# Improving a minibinder against a probable molybdenum cofactor guanylyltransferase

The target is a probable molybdenum cofactor guanylyltransferase from Acidobacteriota. Its binding site spans helical surfaces, neighboring loops and the C-terminal tail, and mixes charged, polar and hydrophobic side chains. The binder is a 91-residue minibinder built from helices and strands.

Target sequence: MSLIDGFVLAGGQSRRMGQDKAALLLGGRTLIDRAAGAMFSIANTVYLVGNSNDAINSLPIIQDHPIMGDARGAIVGLYTALVSAKTEWIAVLACDLPFVTGELMTRMVDILRHCLDSEMNHIDAIFAEQPDGRNQPLCGLYRRDPCLPKVETMLSDGEWRIQRLRERLQVRVIGFSEIKDIQGSEFLFLNLNTPEEYRAAVEIEKMRLRPAFLNPR

Starting binder: GELAELLKEVFEELLEKEEELDKGEFEKVWKIGGYNIHFFLDISELVLAITDKKGKLKFKVKRTREEIAEFKSWKELFEAILKELEEVEEE

Predicted structure:
């Protein structure tokens, strides 16, 4: 399995949370830092995608690609990652999924390796189906070369809804049964888009706190 | 080598903050010597990554909670990581 570039999608603005959602703190870390930590578990280079104040960021920043001018939403970030990618496969993670961990990202890469060693070696992408039946394309692995032109066509068709990727790509969908053994799996794909969701996330984070890793005495 | 000396300085700072590390979640990035040293500790694992100023990875260590528990102290763990980096730099 070759190296994987990782792309954290910060977005430009969140209209429901104001303009600084990516700077929100959860458990003492920004949403960007949480996503970066998860991505470093499987990626060699981790980039931040989006319009951001780069003065204090530790990640290399890639601005949204201007090719579609008026296109908006997470699809632009995905496209930017695909255009910028230097590896055959990339990982994509939106920072508004604060409970995605390195353990989940590692599981997804392991599943990819099995696919590539099997008859399913012609897939374009891997992402999860949530327990409620919705896809989570913003936590996924993408094959650059086949995905790029299909996303370009999607953009030129005026389809900006990222959920429609399933209709355009050959996707290996990870069922919840394949990840339910991961600690905290019921919260892995919880989005953080509203103040109510932020308050819920704070309570979930408090319940997940663990004793120190080391035996101090 | 050069990276190991920079990482040693980072680890000396971290050892002064053991109470924060003991809480099980800690993250910091040091911009030092033309590199970024990333330290990510969460409930399941530790990831340490060293990148150059363009974001290219120079060194990475991942340790699960179970692997970390095999060490008796943060100092012992950090010394093991430094030894790994020194071996990589010799190559």

All structures and binding effects described here are computed, not measured in a laboratory. Each mutant is made from the running best, initially the starting binder, and compared with it. Replacements are always in the binder.

## 1. Lys62Ser

Lys62, on the binder's fourth strand, hydrogen-bonds to target Ser41 and Thr106 and packs against Ser41. With serine here, predicted binding worsens, and the replacement is dropped.

The mutant has no reliable modelled pose, so its contacts are unknown. Serine can form hydrogen bonds, but it is probably too short to reach the lysine's partners.

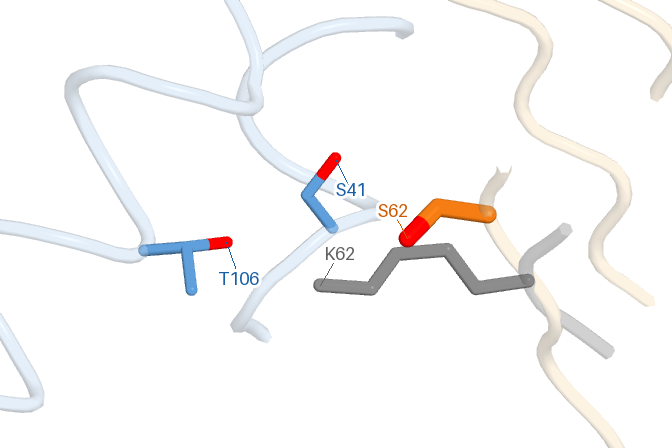
Lys62Ser beside target Ser41 and Thr106, with the old side chain in gray, the new one in orange and target residues in blue. Each close-up shows one of several predicted models, with close polar atoms joined by dashes; the text goes by what most predictions agree on, which may be fewer bonds.

## 2. Ser44Val

Ser44 sits in a binder loop and only grazes target Glu103. Against the running best, Ser44Val is predicted to be weaker, so serine stays.

Again the binder cannot be placed with confidence. So light a contact does little to explain the loss, though a branched, nonpolar valine may suit this loop less than a small, polar serine.

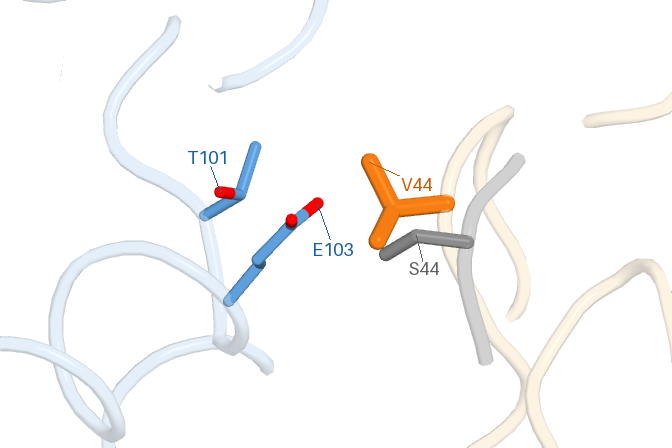
Ser44Val near target Thr101 and Glu103.

## 3. Lys31Arg and Leu57Pro

Lys31, on the first strand, brushes target Ala55 and Asn57, while Leu57, in a loop, packs against target Asn44. With arginine and proline in their places, the binder is expected to bind far more tightly, and this mutant becomes the running best.

Arg31 hydrogen-bonds to the backbone of target Ile56 and Asn57, a task that suits its broad guanidinium group. Pro57 keeps the Asn44 contact and may stiffen its loop. Binder Trp74 loses its packing on target Leu214. Either replacement, or both, could account for the gain.

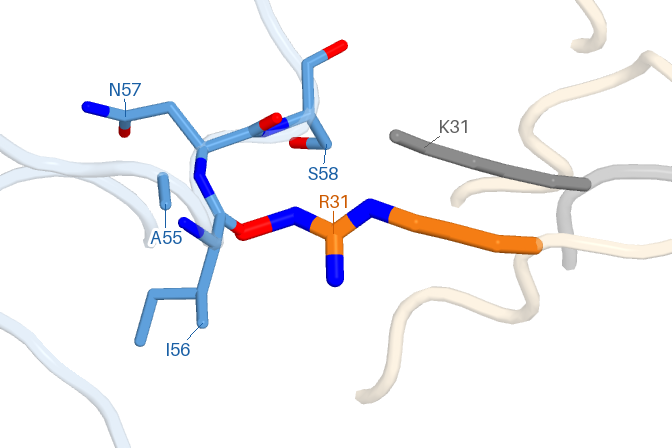
Lys31Arg alongside target Ala55, Ile56, Asn57 and Ser58.

## 4. Glu27Ser

Glu27, also on the first strand, packs against target Arg29 and Asp33, bringing its negative charge close to the aspartate's. Next to the running best, the Glu27Ser variant is predicted to bind much better, and it is carried forward.

Ser27 still packs against Arg29, and the likely benefit is relief of the repulsion with Asp33. A nearby arginine does not guarantee a good place for an acid, so check every charged neighbor.

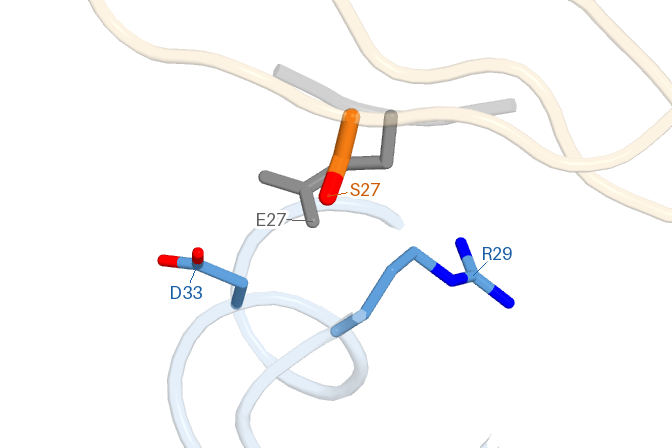
Glu27Ser facing target Arg29 and Asp33.

## 5. His38Ile

His38, on the second strand, rests against the target's Phe40. When it becomes isoleucine, predicted binding worsens sharply, and histidine is kept.

Ile38 still packs on that phenylalanine, and the binder's own Phe40 gains contact with target Asp33, so lost contacts do not explain the result. A flat ring may fit here better than a side chain that branches close to the backbone.

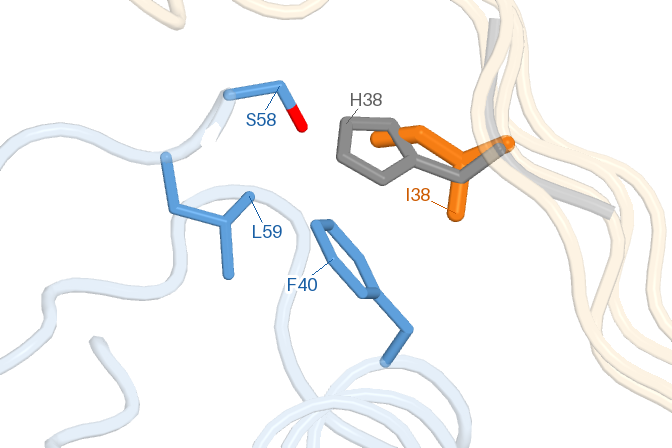
His38Ile with target Phe40, Ser58 and Leu59.

## 6. Ser73Thr

Ser73 lies in a binder loop, in faint contact with Arg217 at the end of the target's tail. Ser73Thr and the running best are about equivalent in predicted binding, so the replacement is not adopted.

Thr73 brushes target Leu214 instead. Trading one marginal contact for another apparently matters little.

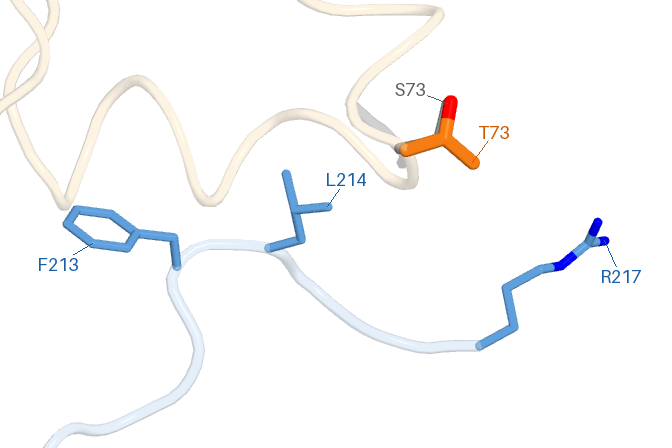
Ser73Thr near target Phe213, Leu214 and Arg217.

## 7. Asp22Asn, Asp42Glu and Ser73Thr

Asp22, in the first helix, now only skims target Pro211, Ala212 and Phe213. Asp42, on the second strand, lies at the fringe of target Arg29, Thr101 and Gly102, and Ser73 grazes Arg217. With all three replacements, the binder is expected to bind about as tightly as before, and the running best stands.

The longer Glu42 forms a salt bridge with target Arg29, while Asn22 and Thr73 make only faint contacts. Binder Asn36 gains packing on target Ser58, and binder Arg65 bonds to the backbone of target Ala212, but binder Ile43 leaves target Gln183. Gains and losses may cancel, or the salt bridge may be worth little when water competes for both charges.

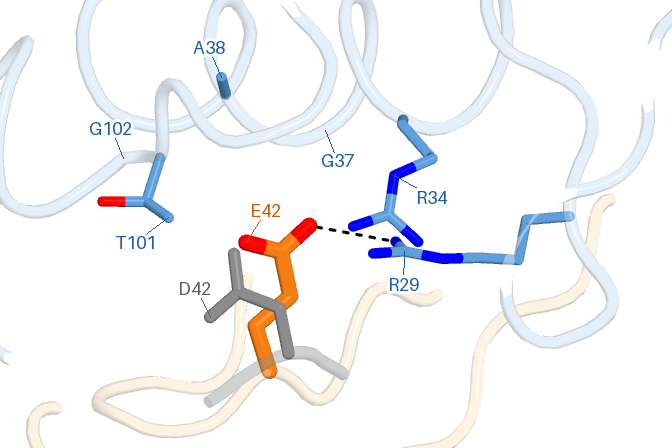
Asp42Glu among target Arg29, Arg34, Gly37, Ala38, Thr101 and Gly102.

## 8. Leu21Phe, Ser27Pro and Asp42His

Leu21, in the first helix, has no lasting target contact. Ser27 packs against target Arg29, and Asp42 lightly touches Arg29, Thr101 and Gly102. This variant is predicted to bind far worse than the running best and is discarded.

Phe21 makes no steady contact either, and Pro27 keeps only a trace of the Arg29 packing. His42 packs on target Gly37 and bonds to its backbone. Some contacts appear elsewhere, but binder Lys62 loses its hydrogen bond to target Ser41, and binder Glu45 its packing on target Gly102. Proline, which lacks a backbone NH, may disrupt the strand, although no replacement is isolated here.

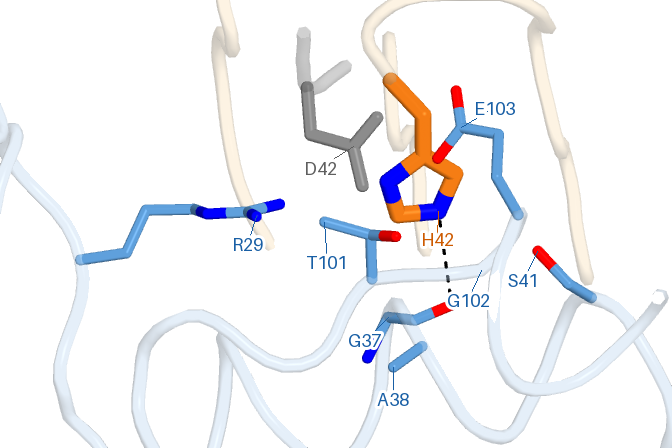
Asp42His with target Arg29, Gly37, Ala38, Ser41 and Thr101 to Glu103.

## 9. Lys23Arg and Lys60Leu

Lys23, in the first helix, just reaches target Arg210. Lys60, on the fourth strand, hydrogen-bonds to target Asn44 and to the backbone of target Phe40 and Ala43. With this pair of replacements, computed binding worsens greatly, and both lysines stay.

Arg23 remains marginal, while Leu60 only skims the lysine's former partners. Target Ser41 also loses its packing with binder Val47 and a hydrogen bond from binder Lys62. Lys60Leu is the likelier cause, since leucine has no side-chain donor to offer backbone carbonyls.

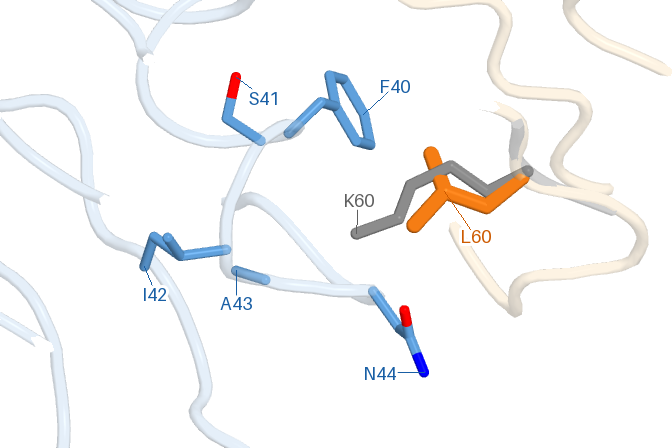
Lys60Leu beside target Phe40 through Asn44.

## 10. Ala69Gln

Ala69, in the second helix, makes a backbone hydrogen bond to target Asn215. Against the running best, Ala69Gln is predicted to be roughly equivalent, so alanine remains.

Gln69 instead bonds to the backbone of target Ala212 and packs on Phe213, and binder Asn36 picks up target Ser58. The tail may be flexible enough to change partners at little cost or benefit.

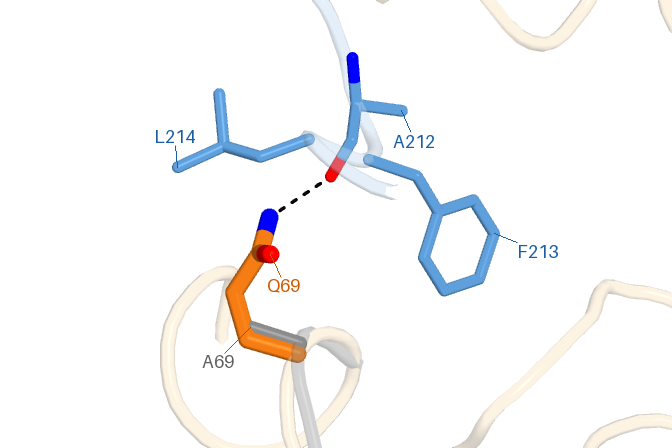
Ala69Gln next to target Ala212, Phe213 and Leu214.

## 11. Glu25Ile

Glu25, in a binder loop, forms salt bridges with target Arg29 and Arg34 but also sits near the like-charged Glu205. With Glu25Ile, the binder is expected to bind about as tightly, and the running best is unchanged.

Ile25 packs against target Leu209. Binder Asp42 gains a salt bridge with target Arg208, and binder Asn36 packs on target Ser58. These contacts, together with the removed repulsion, plausibly offset the lost salt bridges.

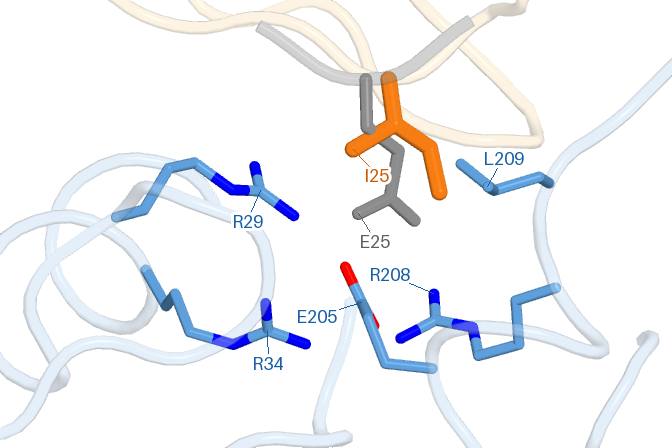
Glu25Ile among target Arg29, Arg34, Glu205, Arg208 and Leu209.

## 12. Lys60Gln and Lys62Arg

On the fourth strand, Lys60 bonds to target Phe40, Ala43 and Asn44, and Lys62 to target Ser41 and Thr106. Next to the running best, this variant is predicted to bind much worse, and it is set aside.

Gln60 keeps only the bond to the Phe40 backbone. Arg62 packs on Ser41 without the lysine's hydrogen bonds, and binder Val47 loses contact with Ser41. The blame cannot be divided, but together with the earlier mutants, this suggests that lysine's reach and compact charged tip matter at these positions.

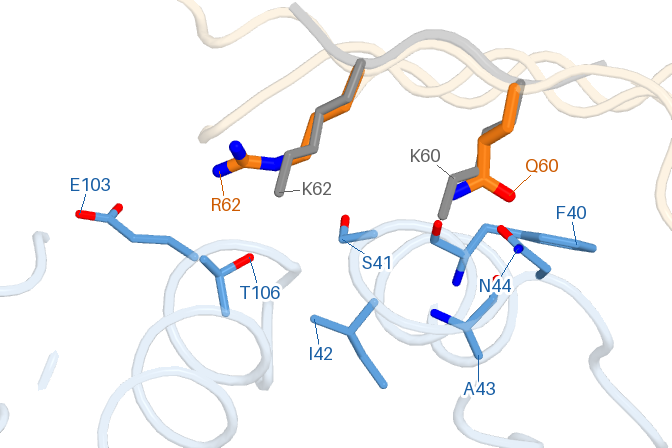
Lys60Gln and Lys62Arg with target Phe40 through Asn44, Glu103 and Thr106.

## 13. Ala69Thr and Ser73Glu

Both positions face the target's tail, where Ala69 makes a backbone bond to Asn215 and Ser73 grazes Arg217. With threonine and glutamate, predicted binding roughly holds, and neither is carried forward.

Thr69 brushes target Phe213, and Glu73 brushes Leu214 without forming a salt bridge to Arg217. This edge of the interface again seems tolerant.

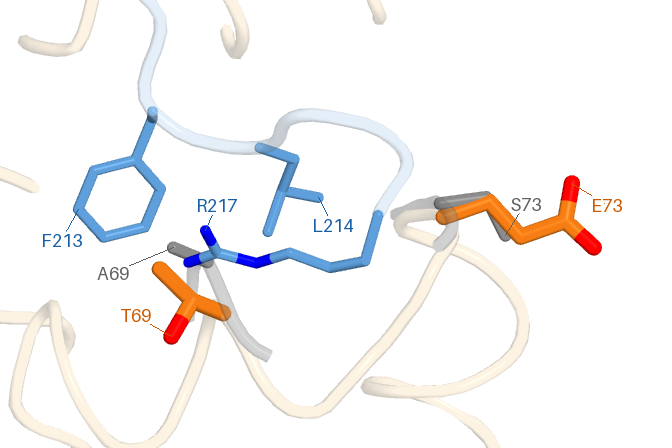
Ala69Thr and Ser73Glu near target Phe213, Leu214 and Arg217.

## 14. Pro57Tyr, Ala69Leu and Ser73Leu

Pro57 packs against target Asn44, while Ala69 and Ser73 meet the tail at Asn215 and Arg217. Compared with the running best, this mutant is computed to be weaker, and it is dropped.

Tyr57 still packs on Asn44, Leu69 skims target Pro216, and Leu73 finds no steady partner. Losing proline's constraint on the loop may hurt, as may leaving leucines exposed, but the contacts do not settle which.

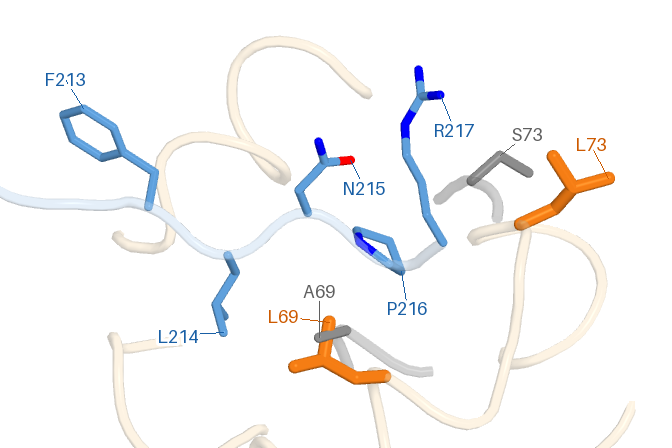
Ala69Leu and Ser73Leu beside target Phe213 through Arg217.

## 15. Ser44Glu and Ser73Gly

In the running best, Ser44 packs against target Glu103, and Ser73 lightly touches Arg217. With these two loop replacements, the binder is expected to bind less tightly, so both serines stay.

Glu44 packs on target Thr101 and Glu103, placing one acid beside another, and Gly73 grazes Phe213. Binder Ile43 trades its packing on target Gln183 for a backbone bond to Arg210, and binder Arg65 packs on target Ala212. Repulsion may contribute, but valine at 44 also fared worse, so serine's small size could matter too. An effect of the glycine cannot be excluded.

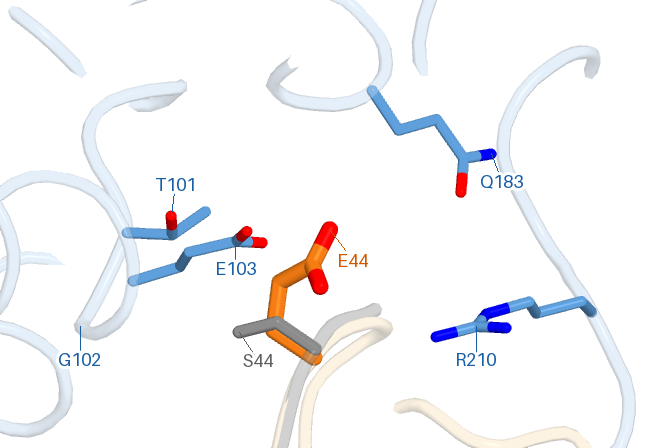
Ser44Glu with target Thr101 to Glu103, Gln183 and Arg210.

## 16. Lys23Glu, Glu25Lys and His38Gln

Lys23 brushes target Arg210, Glu25 pairs with target Arg29 and Arg34 while lying near Glu205, and His38 packs on target Phe40. This variant is predicted to bind far worse than the running best, and none of its replacements is kept.

No trustworthy pose emerges, leaving only general chemistry as a guide. Lys25 would put a positive charge near the arginines, and Gln38, like isoleucine earlier, removes the ring.

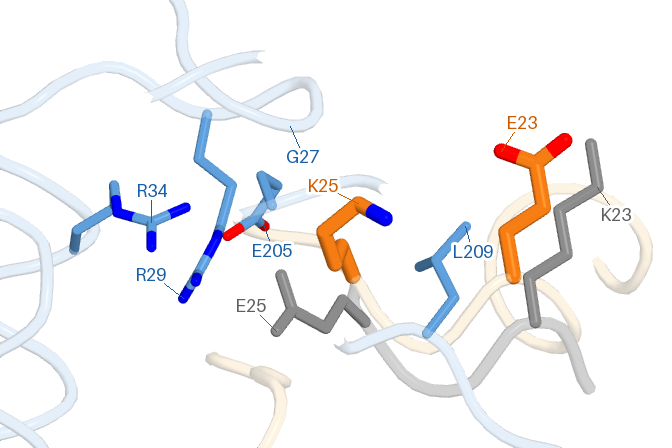
Glu25Lys and Lys23Glu with target Gly27, Arg29, Arg34, Glu205 and Leu209.

## 17. Glu19Asp, Asp22Asn and His38Phe

In the first helix, Glu19 has no steady target contact, and Asp22 skims target Pro211 to Phe213. His38 rests on target Phe40. With these replacements, predicted binding improves, and the mutant becomes the running best.

Neither Asp19 nor Asn22 holds a target contact, but Phe38 spreads across target Phe40, Ser58 and Leu59. Binder Ser27 gains a hydrogen bond to target Arg29 and packing on Asp33, and binder Arg65 bonds to the backbone of target Ala212. Binder Arg31 loses its bond to target Asn57. The larger, more hydrophobic ring is the most plausible source of the gain, though it is never tested alone.

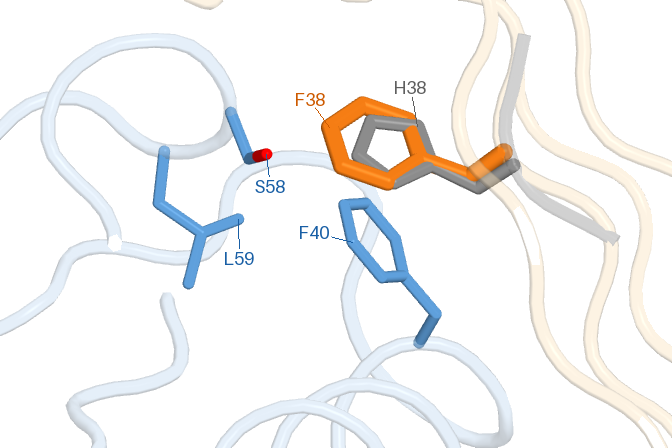
His38Phe against target Phe40, Ser58 and Leu59.

## The best design

The best design overall carries Glu19Asp, Asp22Asn, Glu27Ser, Lys31Arg, His38Phe and Leu57Pro. It is predicted to bind far better than the starting binder, and its interface is modelled with confidence.

Final binder: GELAELLKEVFEELLEKEDELNKGEFSKVWRIGGYNIFFFLDISELVLAITDKKGKPKFKVKRTREEIAEFKSWKELFEAILKELEEVEEE

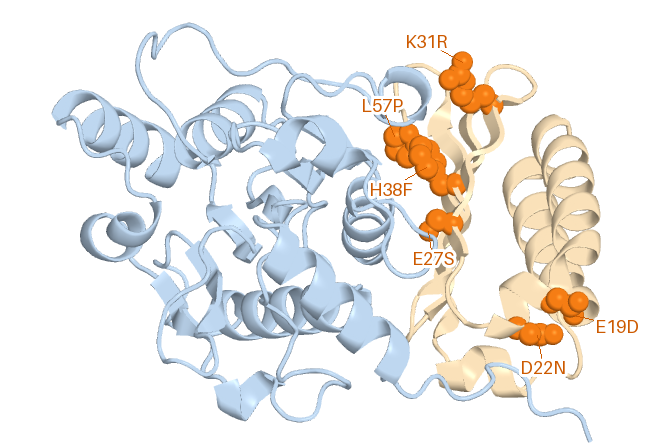
The final complex, with the target in pale blue, the binder in pale orange and side chains that differ from the start as orange spheres.

## What this target wants from a binder

The predictions favor a hydrophobic strand surface over target Phe40, supplied by binder Phe38, Phe40, Val47 and Ala49, with an aromatic ring at 38. Beside it, they favor lysines at binder 60 and 62, bonding to target Phe40, Ser41, Ala43, Asn44 and Thr106. Binder Glu45 also bonds to Ser41, while Leu41, Arg65, Ile68 and Trp74 hold the target's tail around Phe213 and Leu214, though none of these is varied.

Small, neutral serine is favored at binder 27 and 44, near target Asp33 and Glu103. Arg31 and Pro57 are favored as a pair, with their separate contributions unknown. Binder 25 accepts glutamate or isoleucine, and 69 and 73 tolerate several polar side chains without predicted gain.

The predictions argue against replacing the lysines at 60 and 62, removing the ring at 38 or placing acids beside the target's acids. Proline at 27 and lysine at 25 are also suspect, although each appears only alongside other replacements.